Scientist: The target is an N-acetylglutamate synthase-like GNAT family acetyltransferase from Stella: MIAGLRRATAVDATRVAALVDRSYGHYVARIGQKPYPMTVDYAEAIQAMRGFVVEREHRLVGFLLLEATRDHMMVENVAIDPGHQGTGMGRALMELAEAEALGAGLTELRLYTHQMMTENQAIYRRLGYVEYERKVVGGRPRVYMCKTLSRRHV

The starting design is a 66-residue minibinder: MRVRDILSEEEYEAFLDFLNDEGVLYYDFPPDSEEELDELLRDILELIKELGFESFEAYREYVESQ

In silico complex, binder last:
């Protein structure tokens, strides 16, 4: 259970963009360009996809954006306010993504990360994700990873 | 062979500082033991070398020069 969790709506878009900027801003120096999430129109993305926000004291401190396809759920974004790192929110949001995929009848969860975000790749490997593709999209070298979800709990 | 035994103490401490300063997911998915930490660090070093950097130091210097 995540305190302050709710579905995102289009009126959240400006605050979601601000949260993404706070969460991803340190990567600009590492990769020499804005990470893709900092370029997204969140009003459109929230209306087209399945978004969740974590709101505390009128601030958005967490964001999860999911897109269901015919055969997998894509995690388009996970953003956590820097002041809320280390509180278990990231783990809880990723667990929510898995629950949402299973609830939609999907057993595969997919994501990608920039090639230079090496620690994120390593962490995703430890969470059970396996690389299946690399490609450059919009000038951004991406590593695509997937995890097969099991029906549980047994 | 542990990463702690391969890197100098200074390099190892810099590596841990990198995780604490840059590793957003690390904070929410910390390793539960020294053995799991070593496995994580090995995976990161392999990925850094796969990118073409000779070492963690070379990778860090590149990032800082951006």
């Amino acid at each position: 259970m995540i305190a302050g969790l709710r579905r995102a709506t289009a009126v959240d878009a400006t605050r979601v963009a601000a949260l993404v900027d706070r969460s991803y801003g340190h990567y600009v120096a590492r990769i020499g360009q804005k990470p893709y999430p900092m370029t997204v129109d969140y009003a459109e993305a929230i209306q087209a996809m399945r978004g969740f926000v974590v709101e505390r004291e009128h601030r958005l401190v967490g964001f999860l954006l999911l897109e269901a396809t015919r055969d997998h759920m894509m995690v388009e974004n996970v953003a956590i306010d820097p002041g809320h790192q280390g509180t278990g929110m990231g783990r809880a949001l990723m667990e929510l993504a898995e629950a949402e995929a299973l609830g939609a009848g999907l057993t595969e969860l997919r994501l990608y990360t920039h090639q230079m975000m090496t620690e994120n790749q390593a962490i995703y490997r430890r969470l059970g994700y396996v690389e299946y593709e690399r490609k450059v999209v919009g000038g951004r070298p991406r590593v695509y990873m997937c995890k097969t979800l099991s029906r549980r709990h047994v | 062979m542990r990463v702690r035994d391969i890197l100098s103490e200074e390099e190892y401490e810099a590596f841990l500082d990198f995780l604490n300063d840059e590793g957003v997911l690390y904070y929410d998915f910390p390793p539960d033991s020294e053995e799991e930490l070593d496995e994580l660090l090995r995976d990161i070093l392999e990925l850094i070398k796969e990118l073409g950097f000779e070492s963690f130091e070379a990778y860090r210097e590149y990032v800082e020069s951006q």

How does it sit?

Colleague: All structures and binding effects here are computed predictions, not measurements. The binder's helix 2 and following loop lie against target Gly90, Ile123 and their neighbours. Helix 3 follows the target helix from Thr118 to Arg126, while helices 1 and 4 meet target Arg30. Each step builds on the best design so far, the reference.

Scientist: Binder Phe29, in that loop, touches target Gly90, Arg91, Met94, Ile123 and Leu127. Does Phe29 to Asp leave binding intact?

Colleague: No, predicted binding is severely impaired. The variant cannot be placed reliably, probably because a small, charged group suits this largely greasy patch much less than a ring does.

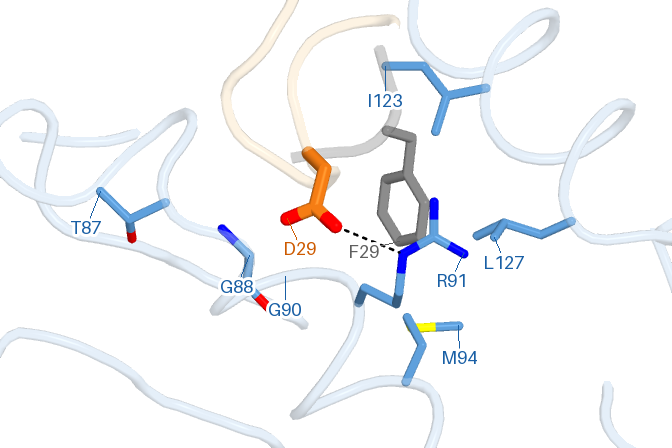
Phe29 to Asp, with the old side chain gray, the new one orange, and target residues including Met94, Ile123 and Leu127 blue. The close-ups each come from a single predicted structure, whose polar contacts are dashed; the description keeps to bonds found in a majority of the models.

Scientist: Binder Tyr59, in helix 4, rests on target Met116 and hydrogen-bonds to its backbone and to Arg30. Does Tyr59 to His gain or lose affinity?

Colleague: Neither; predicted affinity holds, and Tyr stays. His only grazes Met116, and binder Phe18, Ile48 and Phe53 lose contacts too. Those losses leave the tolerance unexplained.

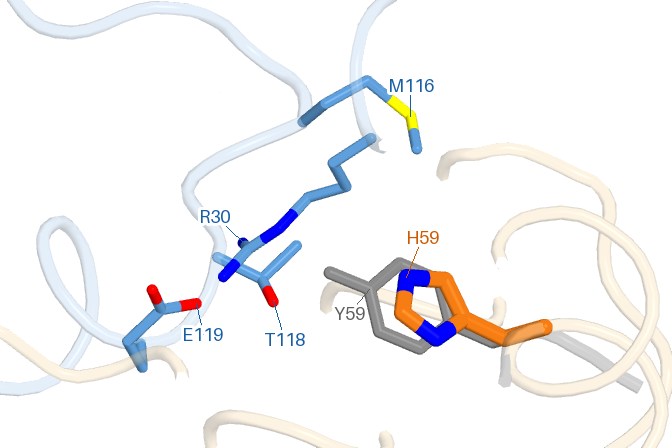
Tyr59 to His beside target Arg30 and Met116.

Scientist: Binder Glu36, in helix 3, forms a salt bridge with target Arg126. How would you categorise Glu36 to Arg?

Colleague: Affinity-neutral in the predictions, so it is not kept. Two positive charges now sit close together, suggesting that the bridge contributes little.

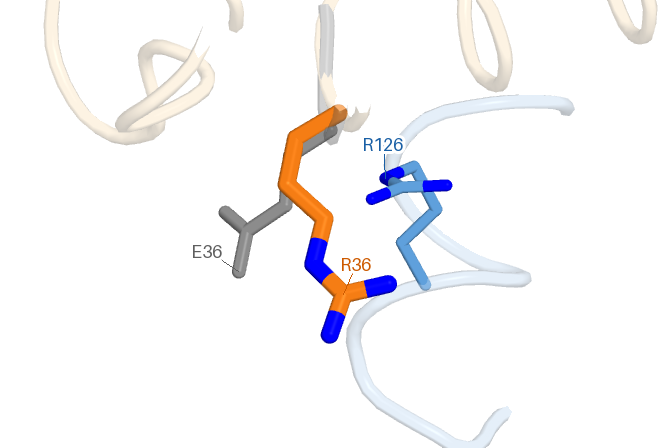
Glu36 to Arg beside target Arg126.

Scientist: Binder Ile44, also in helix 3, leans on target Glu119. Does binding survive Ile44 to Asp?

Colleague: No, modelled binding is far worse, and Ile stays. No dependable pose emerges; the new carboxylate may repel Glu119.

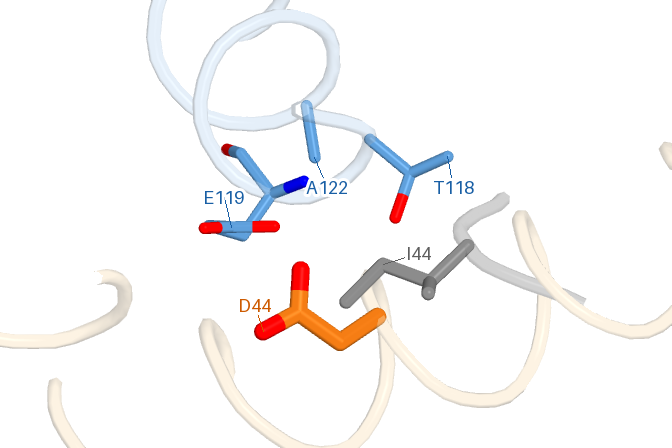
Ile44 to Asp near target Thr118, Glu119 and Ala122.

Scientist: Binder Tyr26, in helix 2, just brushes target Ile123. Tell me whether Tyr26 to Gln gains or loses affinity.

Colleague: It loses a great deal of predicted affinity and is dropped. Its placement becomes uncertain. So light a contact hardly explains that, though the ring might support the binder's own fold.

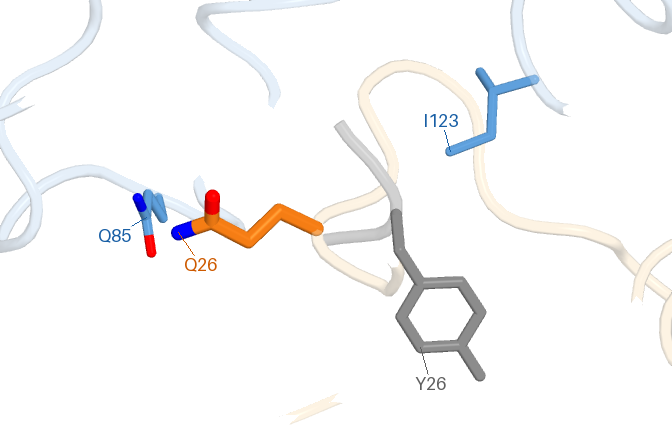
Tyr26 to Gln, laid onto the earlier design's pose, near target Gln85 and Ile123.

Scientist: Next door, binder Tyr27 lies against target Gln85. Categorise Tyr27 to Arg.

Colleague: Affinity-enhancing, as computed, and this becomes the reference. Arg only skims target Gln85 and Gly86, while binder Phe18 loses touch with target Glu119. The contacts offer no clear reason for the gain.

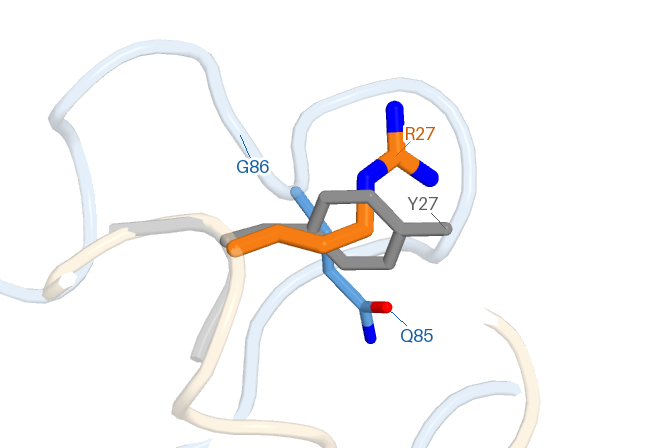
Binder Tyr27 to Arg beside target Gln85 and Gly86.

Scientist: Binder Glu22, in helix 1, has a backbone hydrogen bond with target His26 and a salt bridge with Arg30. Does Glu22 to Asn leave binding intact?

Colleague: Yes, predicted binding is essentially untouched, and Glu stays. Asn loses the bridge but keeps the backbone bond and settles against His26, so the charge seems dispensable.

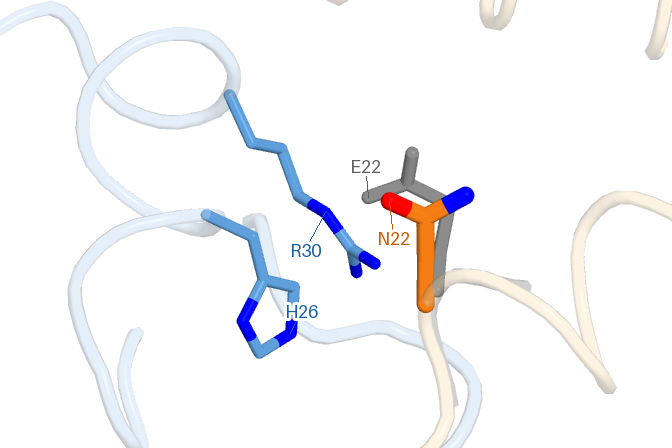
Glu22 to Asn with target His26 and Arg30.

Scientist: Back at binder Ile44, against target Glu119, does Ile44 to Thr raise or lower affinity?

Colleague: Neither, by prediction, so the reference stands. Thr touches target Thr118 and Glu119. Since a small polar residue fits, Asp's problem is probably its charge.

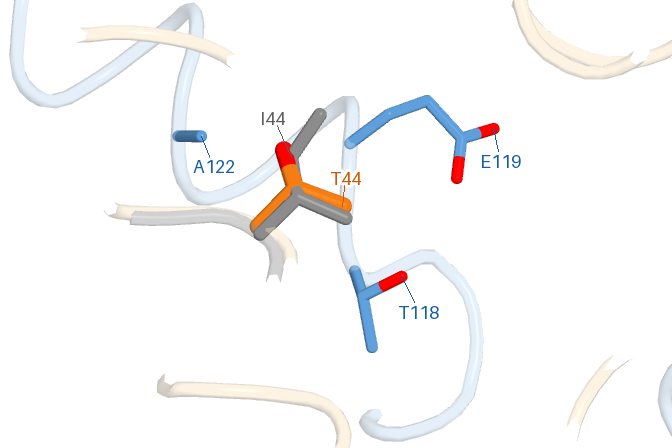
Ile44 to Thr near target Thr118 and Glu119.

Scientist: Binder Val63, in helix 4, contacts target Arg30. Which category fits Val63 to Ile?

Colleague: It is predicted to enhance affinity, and joins Arg27 in the reference. Ile meets the same Arg30, and its extra carbon may fit more snugly against that long side chain.

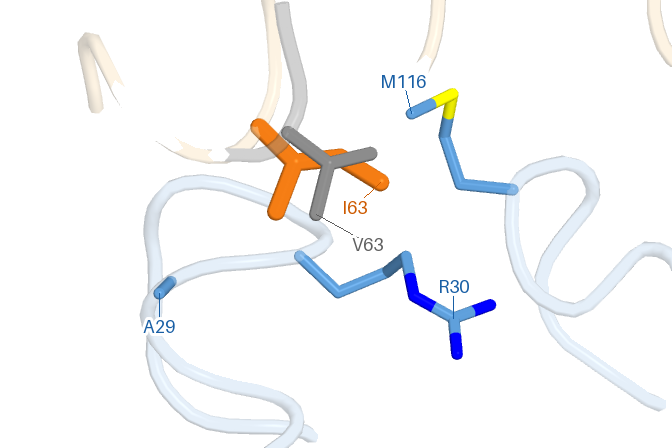
Val63 to Ile with target Ala29, Arg30 and Met116.

Scientist: Binder Leu25, in helix 2, nestles against target Asn120, Ile123 and Tyr124. Does Leu25 to Phe preserve binding?

Colleague: Yes, computed binding is about the same, and Leu stays. Phe leaves Asn120, keeps the others and reaches target Val78, Ile80, Gly90 and Met94. Wider contact apparently brings no net benefit.

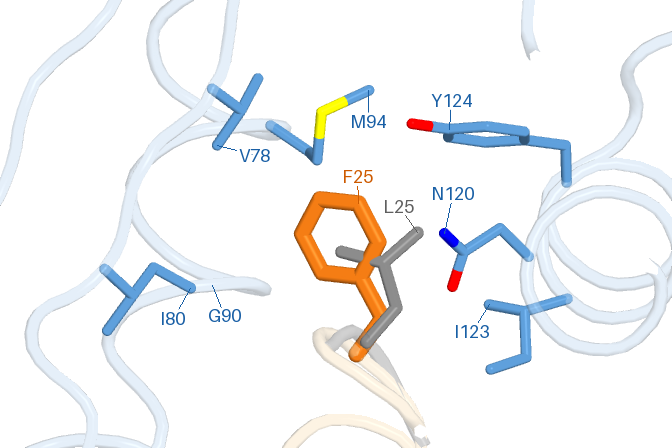
Leu25 to Phe among target Val78, Ile80, Met94, Ile123 and Tyr124.

Scientist: With the same leucine and partners, does Leu25 to Val gain or lose affinity?

Colleague: Neither; expected affinity is unchanged, as is the reference. Val retains target Asn120, Ile123 and Tyr124, suggesting that this site accepts hydrophobic side chains of several sizes.

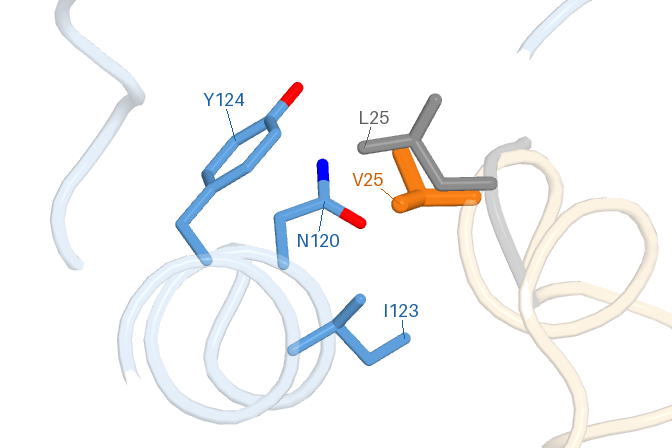
Leu25 to Val against target Asn120, Ile123 and Tyr124.

Scientist: Binder Phe29 covers the patch around target Met94 and Ile123. Categorise Phe29 to Tyr.

Colleague: Affinity-neutral as modelled, so Phe stays. Tyr keeps target Arg91, Ile123 and Leu127 but leaves Gly90 and Met94. Binder Asp28 trades its packing against Gly90 for a hydrogen bond to Arg91's backbone. Given the result with Asp at position 29, the ring is probably what counts.

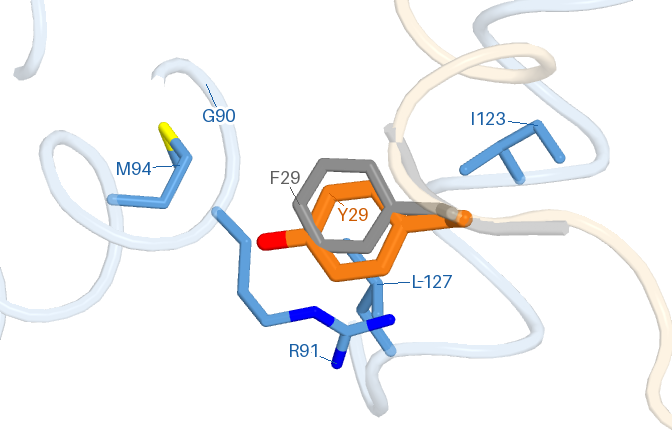
Phe29 to Tyr near target Arg91, Met94, Ile123 and Leu127.

Scientist: Binder Asp43, in helix 3, scarcely reaches target Ala122 and Arg125. Is binding intact after Asp43 to Glu?

Colleague: Yes, it is predicted to be much the same, and Asp stays. The longer acid makes equally faint contact, so the position looks peripheral.

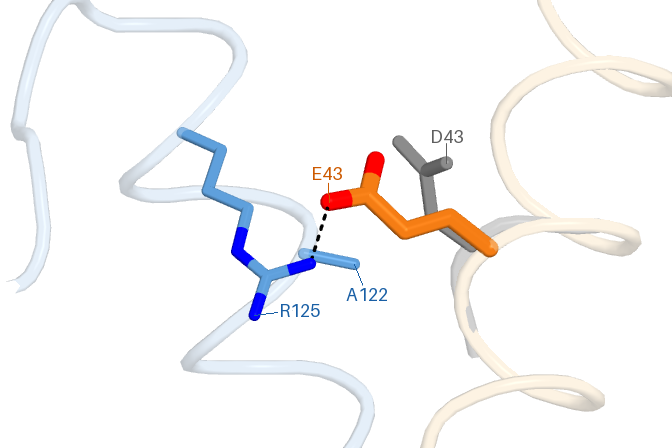
Asp43 to Glu near target Ala122 and Arg125.

Scientist: Binder Val24, in helix 2, touches the target's Tyr27. Does Val24 to Pro gain or lose affinity?

Colleague: It gains predicted affinity and enters the reference. Pro touches target His26, Tyr27 and Gln85. Binder Glu22 swaps its salt bridge with target Arg30 for a backbone hydrogen bond, and binder Ile63 adds target Ala29 and Met116. Binder Asp28 loses hydrogen bonds to the backbone of target Thr87 and Gly90. Proline's rigid ring may steady the start of the helix and reseat the binder.

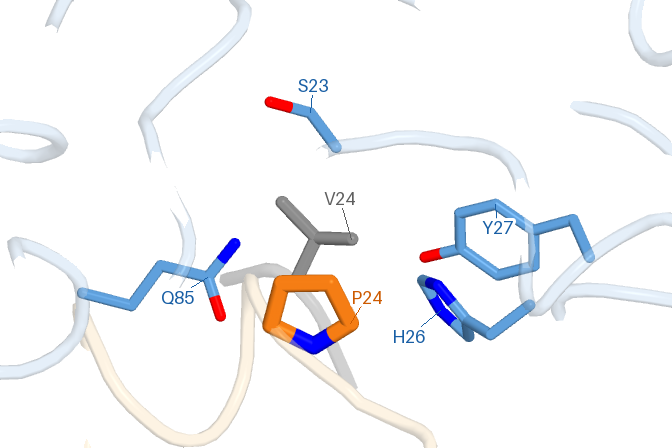
Val24 to Pro among target His26, Tyr27 and Gln85.

Scientist: Binder Phe18, in helix 1, rests against target Arg30. How would you class Phe18 to Tyr?

Colleague: Affinity-reducing in the predictions, so Phe stays. Tyr hydrogen-bonds to Arg30, and binder Ile63 loses target Ala29. The new bond may disturb more useful packing nearby.

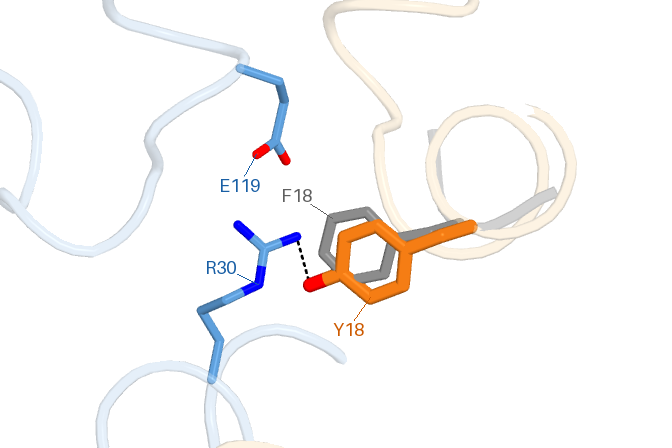
Phe18 to Tyr with target Arg30 and Glu119.

Scientist: Binder Glu36 still pairs with target Arg126. Does Glu36 to Tyr leave binding intact?

Colleague: Yes, modelled binding is essentially untouched, and Glu stays. Tyr lies against Arg126, again suggesting that the salt bridge is optional.

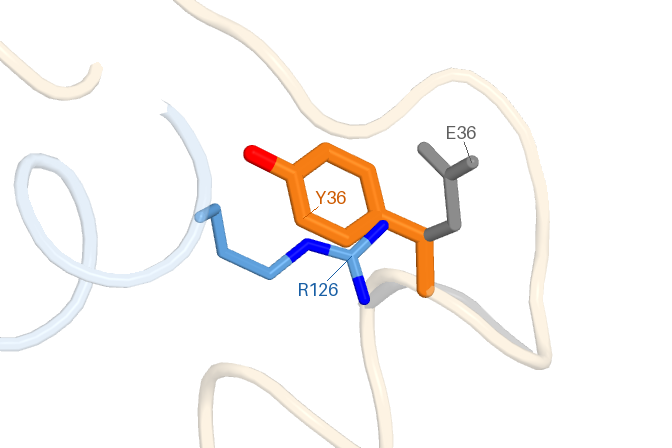
Glu36 to Tyr beside target Arg126.

Scientist: Which design comes out best?

Colleague: The one carrying Val24 to Pro, Tyr27 to Arg and Val63 to Ile. It is predicted to bind far better than the start, with a confidently modelled interface in which binder Arg27 hydrogen-bonds to target Gln85.

Its sequence is: MRVRDILSEEEYEAFLDFLNDEGPLYRDFPPDSEEELDELLRDILELIKELGFESFEAYREYIESQ

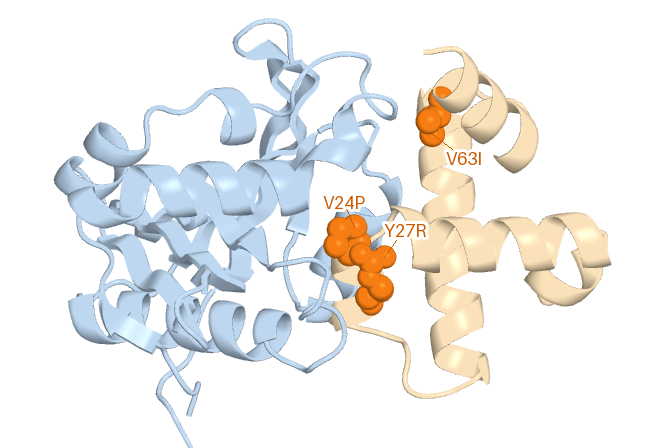
The whole final complex, with the target pale blue, the binder pale orange, and side chains that differ from the start as orange spheres.

Scientist: So what does this target want from a binder?

Colleague: The predictions favor an aromatic ring at binder position 29, over target Ile123 and Leu127, and a hydrophobic residue at 25, where size is flexible. They favor Pro24 and Arg27 near target Gln85, Tyr retained at 26, and Phe18 and Ile63 against target Arg30. Binder Leu40, Leu47 and Leu51 add nonpolar contact along helix 3, though no substitution tests them.

Binder positions 22, 36, 43 and 59 tolerate the replacements tried, and 44 accepts Ile or Thr. The predictions argue against Asp at 29 or 44, Gln at 26 and, less severely, Tyr at 18. Overall, they favor well-fitted nonpolar side chains more than the salt bridges at 22 and 36.